# Design review: a nanobody against the OmpA-like domain of MotY

The target is the OmpA-like domain of MotY, a sodium-type flagellar protein from Vibrio parahaemolyticus serotype O3:K6.

Target sequence: YSFEDIAFTILHYERQGDQLTKASKKRLAQIADYVRHNQDIDLVLVATYTDSTDGKSESQSLSERRAESLRTYFESLGLPEDRIQVQGYGKRRPIADNGTPIGKDKNRRVVISLGRTQ

Starting binder, a 123-residue nanobody: EVQLVESGGGLVQPGGSLRLSCAASGFTIRGYHVIGWVRRAPGKGEELVAYAIAGLRFTWYADSVKGRFTISADISKNTAYLQMNSLRVEDTAVYYCARIKRLYGPRGEYDYWGQGTLVTVSS

Modelled complex:
């Protein structure tokens, strides 16, 4: 993988439960492998989002829990804690129509951004 | 040594605007540091109102200020700014520029703070 291929990635959650899709779990493992083998990665930014199913407070709490789970995952790869930043957005900034199941699937996501030393 | 020096506070009427500055030294604000603005008002504790990560062009705003405040930076001057528009009485606080070591939802763990600059919004 080139840096450009992996520096900005969107992952998706399953409709039921609290799990990333199988494809997204595989992609997360690829990002983790890249980060482990590339010491010039200065930052991993994780932004998490929900669909509109729950209220604002519940959606915010869910996205924060998901964000912290991913922080723990990246910390286990040996990155210093100040190189991993997470932010839960709850149901803010939808990218698709929450009025449809397919739109909700797209909104239930994680955006992972990598920064590197130039 | 890392230093953050705020300026631009003052007295302003409701609906008015102020621009706060945060001059940084001892590190560059370009890159992947998290630079934010925190405010403290009597009886309310601290509130992280905005932050940015310049290297990712990433910004975040608390719901209390979203649409009214804008964080920006001048890399050549190593200075961050907070443009505060449509000010309300409840925005009255001491505003601190901070470098954030770790974010926790709408809060942060800070490793460096400025001295603060007072913003008073009153008739």
């Amino acid at each position: 993988y080139s840096f450009e291929d992996i520096a900005f990635t969107i992952l998706h959650y399953e409709r039921q439960g609290d799990q990333l899709t199988k494809a997204s779990k595989k992609r997360l493992a690829q990002i983790a492998d890249y980060v482990r083998h590339n010491q010039d990665i200065d930052l991993v930014l994780v932004a998490t989002y929900t669909d509109s199913t729950d209220g604002k407070s519940e959606s915010q709490s869910l996205s924060e829990r998901r964000a912290e789970s991913l922080r723990t995952y990246f910390e286990s790869l040996g990155l210093p804690e100040d190189r991993i930043q997470v932010q839960g957005y709850g149901k803010r900034r939808p990218i698709a129509d929450n009025g449809t199941p397919i739109g909700k699937d797209k909104n239930r996501r994680v955006v992972i951004s990598l920064g590197r030393t130039q | 040594e890392v230093q953050l020096v705020e300026s631009g506070g003052g007295l302003v009427q409701p609906g008015g605007s102020l621009r706060l500055s945060c001059a940084a030294s001892g590190f560059t604000i370009r890159g992947y540091h998290v630079i934010g603005w925190v405010r403290r008002a009597p009886g309310k504790g601290e509130e992280l109102v905005a932050y940015a990560i310049a290297g990712l062009r990433f910004t975040w705003y608390a719901d209390s200020v979203k649409g009214r405040f804008t964080i920006s930076a001048d890399i050549s001057k190593n200075t961050a700014y907070l443009q505060m528009n449509s000010l309300r009485v409840e925005d009255t606080a001491v505003y601190y520029c901070a470098r954030i070591k770790r974010l926790y939802g709408p809060r942060g763990e800070y490793d460096y703070w400025g001295q603060g600059t007072l913003v008073t919004v009153s008739s």

The target site spans strand residues including L43, L45, Q85 and Q87, bordered by loop residues Y89 and R92 and helix residues E68, R71 and E75. Numbering is sequential along each chain, not by an antibody scheme.

All structures and binding effects here are predictions rather than measurements. Each variant changes the current lead, the best binder so far, and is compared with it.

## 1. Positions 58 and 103

With F to L at position 58 and L to I at position 103, the predicted interface is worse than the starting design's. Binder residue 58, in CDR2, trades target L45 for Q87 while keeping Y89. Residue 103, in CDR3, keeps its backbone hydrogen bond to target R71 but loses Q85. This variant alone cannot apportion the loss, and neither change is kept.

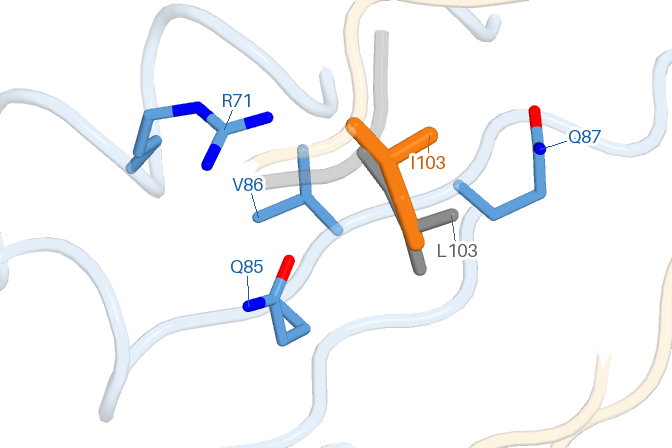
L to I at position 103, with the old side chain gray, the new one orange and target R71, Q85, V86 and Q87 blue. Each close-up shows one of several predicted models, with close polar atoms joined by dashes; some don't hold up in repeat predictions, and the text doesn't count them.

## 2. Position 103

Alone, L to I at position 103 is computed to be neutral for binding and is not kept. Both isomers lie against target Q85 and form backbone hydrogen bonds to R71 and Q85. This suggests that the previous loss involves leucine at 58.

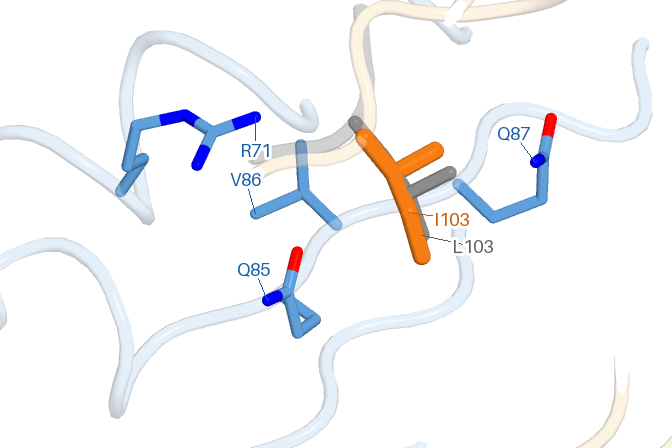
L to I at position 103, beside target R71, Q85, V86 and Q87.

## 3. Position 32

Y to H at position 32 makes predicted binding far worse. The CDR1 tyrosine rests on target L43, G115 and R116 and hydrogen-bonds to the R116 backbone. The smaller histidine may be unable to span that patch, although the binder's placement becomes too uncertain to tell.

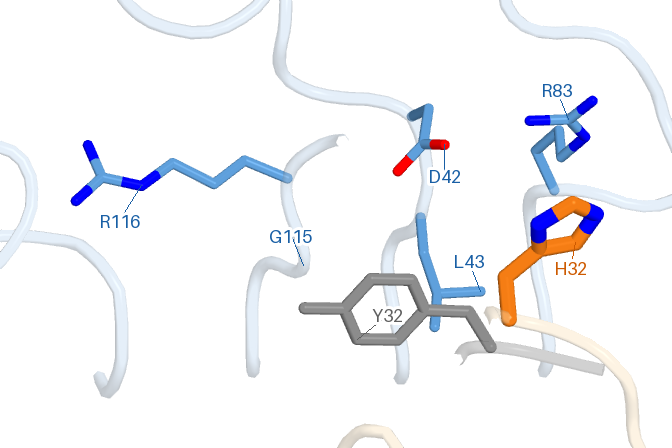
Y to H at position 32, with target L43, G115 and R116.

## 4. Position 58

In this binder, F to Y at position 58 sharply reduces modelled binding. Phenylalanine sits against target L45 and Y89, whereas tyrosine yields no reliable docking. The added hydroxyl may be costly to bury there.

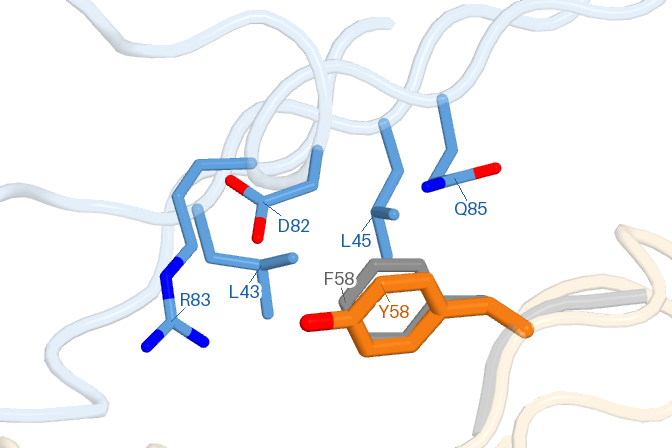
F to Y at position 58, with the old binder overlaid on the new pose near target L43, L45 and Q85.

## 5. Position 103

Changing L to F at position 103 badly hurts predicted binding, leaving the complex poorly defined. Leucine fits against target Q85 while its backbone bonds to R71 and Q85. A bulky ring plausibly disturbs that close approach.

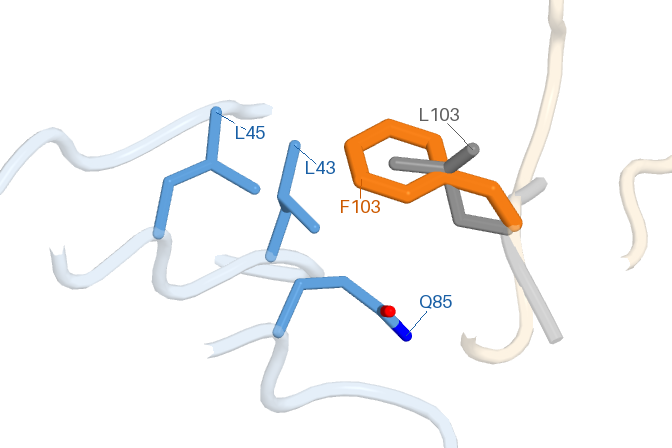
L to F at position 103, with the old binder overlaid on the new pose near target L43, L45 and Q85.

## 6. Positions 30 and 58

R to S at position 30 with F to L at position 58 leaves the expected hold much looser. Binder R30, in CDR1, has no stable target partner, while F58 covers target L45 and Y89. Losing the ring may contribute, but the new arrangement is unreliable and neither change is isolated.

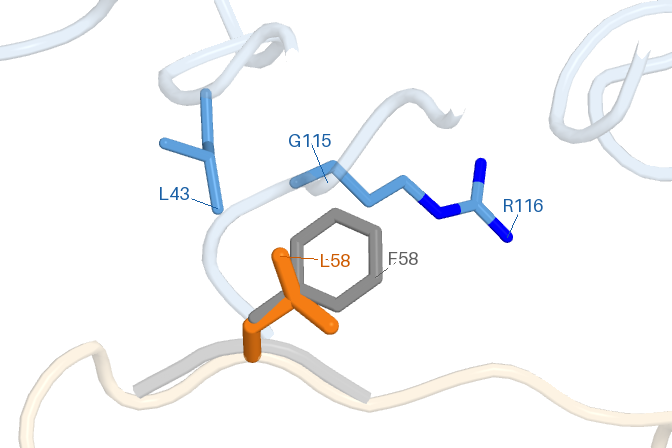
F to L at position 58, with the old binder overlaid on the new pose near target L43, G115 and R116.

## 7. Position 34

With V to P at position 34, the predicted interface is slightly better, and this variant becomes the current lead. Both residues touch target Q85, and binder G105 gains a backbone hydrogen bond to target Q87. That bond also appears in variant 2 without benefit, so proline may instead help by stiffening CDR1.

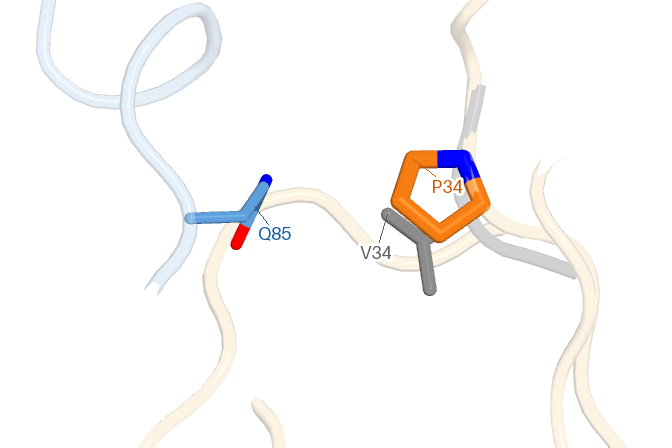
V to P at position 34, beside target Q85.

## 8. Positions 56 and 58

The computed verdict on L to I at position 56 with F to W at position 58 is neutral, so the lead stands. Isoleucine retains target L43 and L45. Tryptophan keeps target L45 and Y89, adds A47 and hydrogen-bonds to Y89. Losses nearby may offset this: binder I53 leaves target L45, and binder W60 loses its hydrogen bond to target Q87.

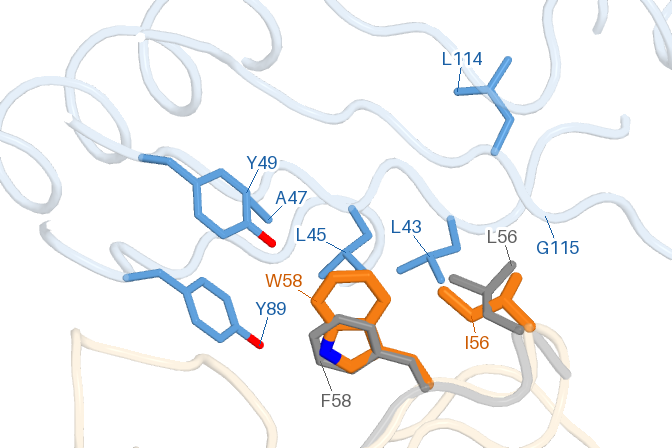
L to I at position 56 and F to W at position 58, with target L43, L45, A47 and Y89.

## 9. Positions 58 and 106

F to E at position 58 with P to L at position 106 makes modelled binding far worse, with no dependable placement. Binder P106, in CDR3, only grazes target E64 and Q87. Replacing the ring against target L45 and Y89 with a charge seems unfavorable, but either change could be responsible.

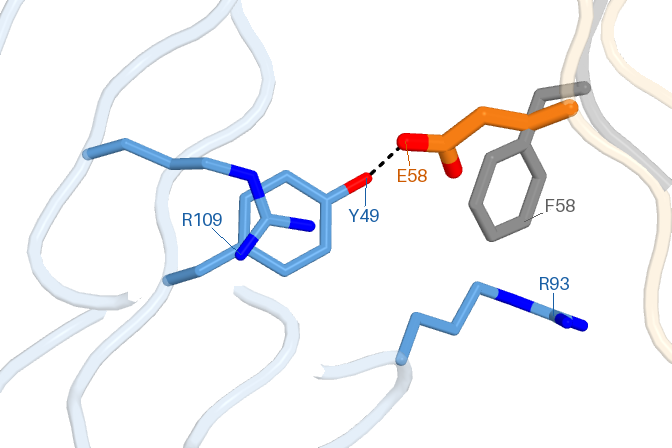
F to E at position 58, with the old binder overlaid on the new pose near target Y49, R93 and R109.

## 10. Position 103

L to H at position 103 greatly reduces predicted binding, and the new contacts cannot be trusted. Like phenylalanine, histidine puts a ring where leucine meets target Q85, suggesting that this spot prefers an aliphatic shape.

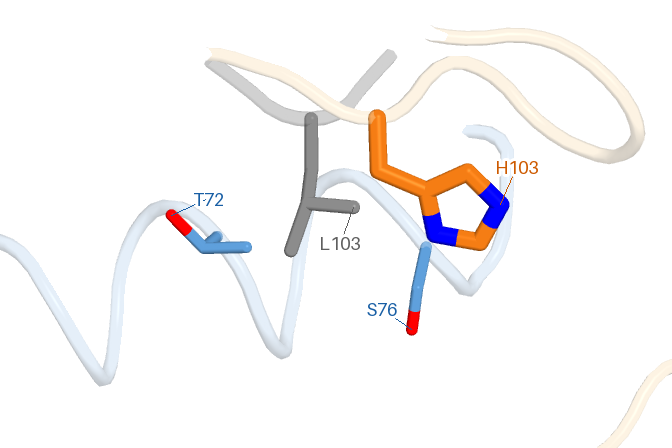
L to H at position 103, with the old binder overlaid on the new pose near target T72 and S76.

## 11. Positions 56 and 103

Combining L to F at position 56 with L to I at position 103 helps predicted binding, and both enter the current lead. The CDR2 phenylalanine keeps target L43 and L45 and extends across S113, L114 and G115. Isoleucine preserves leucine's contacts and is neutral alone in variant 2, so the ring's broader coverage is the likelier source of the gain.

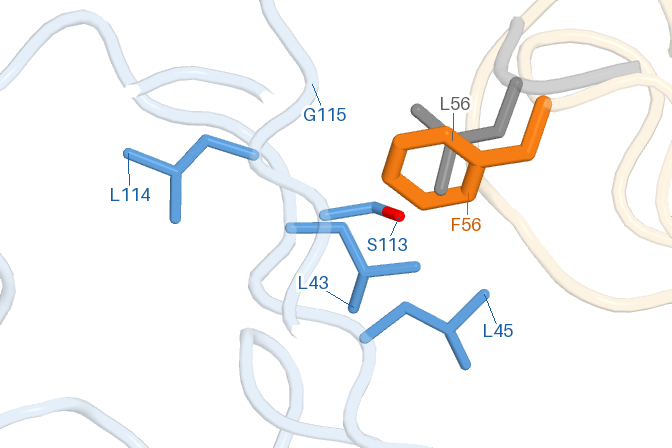
L to F at position 56, with target L43, L45, S113, L114 and G115.

## 12. Position 104

Y to S at position 104 leaves the expected hold about as it was and is not kept. The CDR3 tyrosine only brushes target E68 and R71. Serine hydrogen-bonds to E68, but binder R102 loses its salt bridge to target E75, perhaps cancelling the benefit.

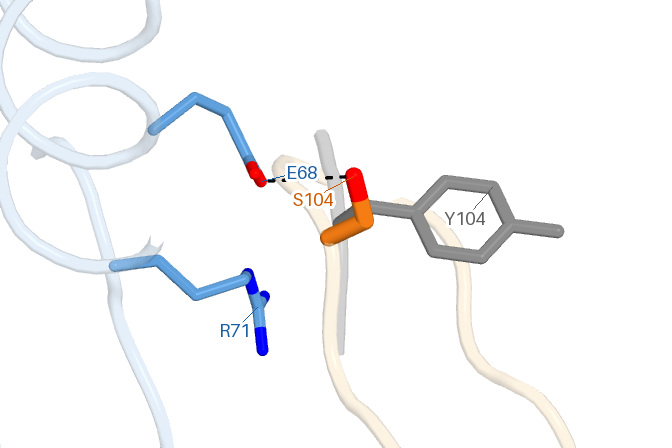
Y to S at position 104, beside target E68 and R71.

## 13. Positions 58 and 104

With F to W at position 58 and Y to L at position 104, the predicted interface roughly equals the current lead's, and neither is kept. Tryptophan covers target L45, V46 and A47 and hydrogen-bonds to Y89, while residue 104 stays peripheral. Binder Y32 trades target D42, G115 and R116 for R83, so contacts seem redistributed rather than improved.

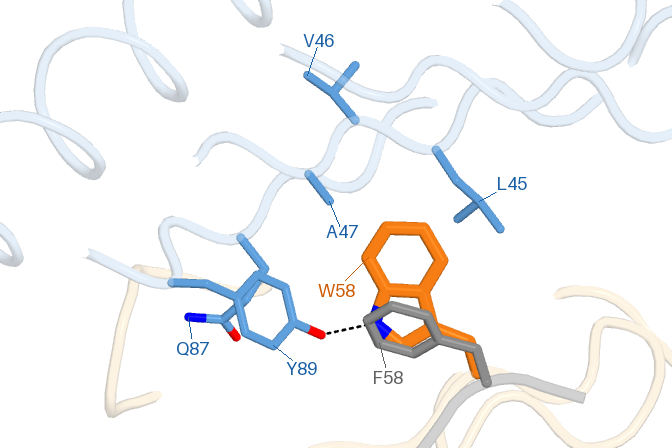
F to W at position 58, with target L45, V46, A47 and Y89.

## 14. Position 102

R to H at position 102 is computed to be strongly destabilizing for binding, leaving the docking uncertain. The CDR3 arginine forms salt bridges with target E68 and E75, despite lying against the like-charged R71. Histidine, shorter and mostly uncharged, probably cannot replace those bridges.

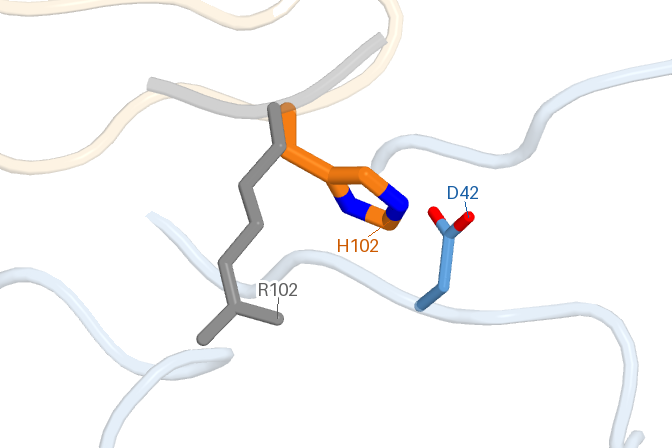
R to H at position 102, with the old binder overlaid on the new pose near target D42.

## 15. Position 58

On the current lead, F to Y at position 58 makes predicted binding far worse. As in variant 4, no trustworthy arrangement replaces phenylalanine's contacts with target L45 and Y89, strengthening the inference that the hydroxyl fits poorly.

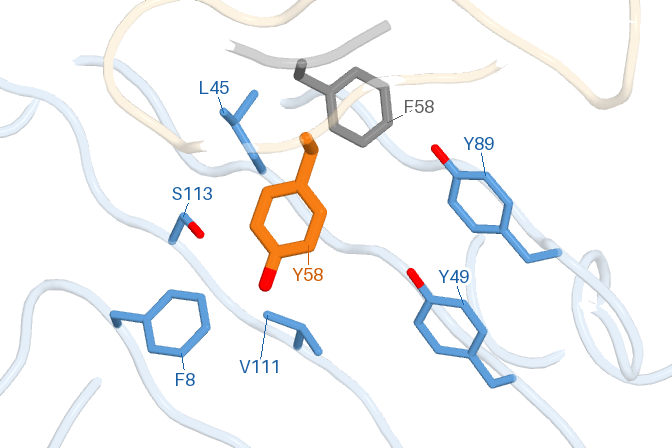
F to Y at position 58, with target L45, Y49 and Y89.

## 16. Position 106

P to S at position 106 slightly boosts modelled binding and joins the current lead. Proline skims target E64, whereas serine makes no lasting contact. Neighboring binder G105 regains its backbone hydrogen bond to target Q87, lost in variant 11, possibly because the loop is freer to adjust.

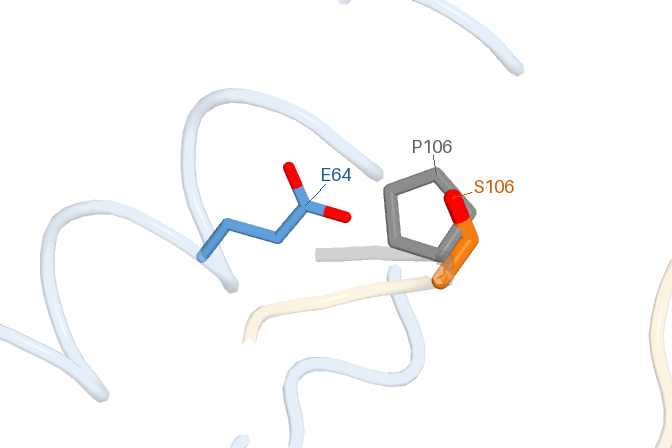
P to S at position 106, near target E64.

## 17. Positions 32 and 105

Changing Y to Q at position 32 and G to P at position 105 severely hurts predicted binding, and no credible complex emerges. Binder Y32 covers target D42, L43, G115 and R116, and binder G105 bonds to target Q87. Glutamine removes the ring, while proline restricts the backbone and removes its amide hydrogen. Either could explain the loss.

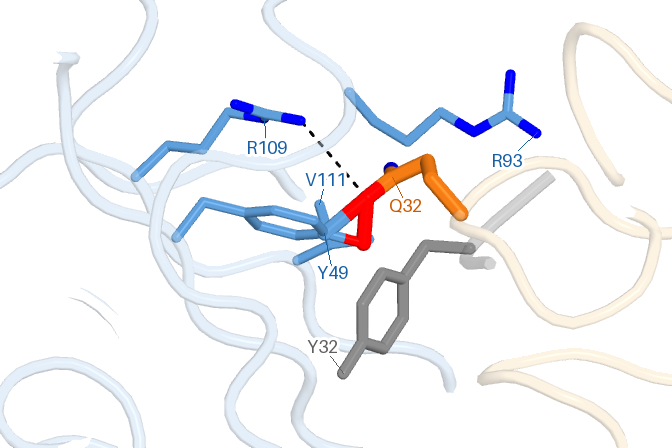
Y to Q at position 32, with the old binder overlaid on the new pose near target Y49, R93 and R109.

## 18. Position 33

H to K at position 33 leaves the expected hold essentially unchanged and is not kept. Neither CDR1 residue engages the target steadily. Elsewhere, binder R102 switches from target E75 to E68, binder I103 loses its packing against target Q85, and binder G105 loses its bond to target Q87. The contacts do not explain why these losses cost so little.

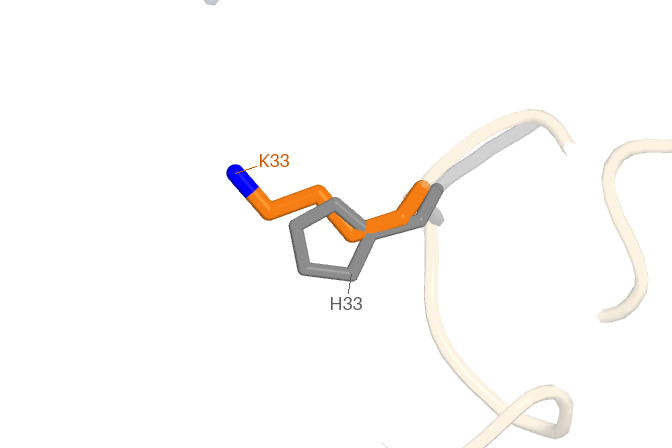
H to K at position 33, with no target residue close enough to draw.

## The final design and what the predictions favor

The best design is variant 16, which carries V to P at position 34, L to F at position 56, L to I at position 103 and P to S at position 106. Its predicted binding is far better than the starting design's, with moderate confidence in the modelled interface.

Final sequence: EVQLVESGGGLVQPGGSLRLSCAASGFTIRGYHPIGWVRRAPGKGEELVAYAIAGFRFTWYADSVKGRFTISADISKNTAYLQMNSLRVEDTAVYYCARIKRIYGSRGEYDYWGQGTLVTVSS

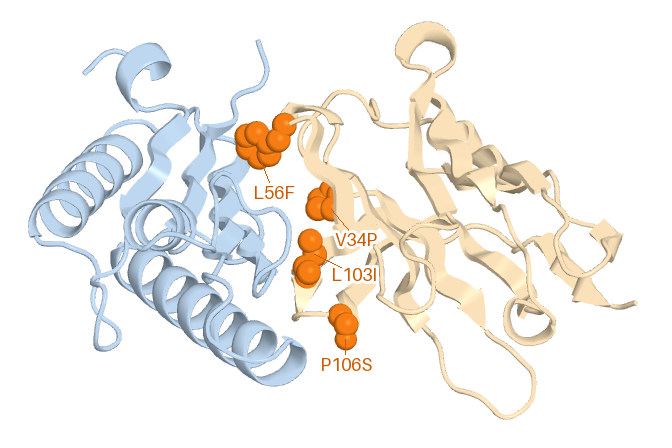
The final complex, with the target pale blue, the binder pale orange and side chains that differ from the start as orange spheres.

The predictions favor aromatic cover over target L43, L45 and their surroundings, supplied by binder Y32, F56 and F58. Tryptophan at 58 is tolerated in the pairs tried, without net gain. In CDR3, they favor arginine at 102 to reach the target's glutamates, and leucine or isoleucine at 103, whose backbone bonds to target R71 and Q85. Proline at 34 and serine at 106 add small gains, possibly through loop shape.

Binder Y51 and W60 also meet target Q87, and binder D63 forms salt bridges with target K56 and R92, but these positions are untested. Positions 33 and 104 accept the substitutions tried.

The predictions argue against tyrosine at 58, histidine at 32 or 102, and phenylalanine or histidine at 103. Leucine or glutamate at 58, glutamine at 32 and proline at 105 also look risky, though that evidence comes only from paired changes.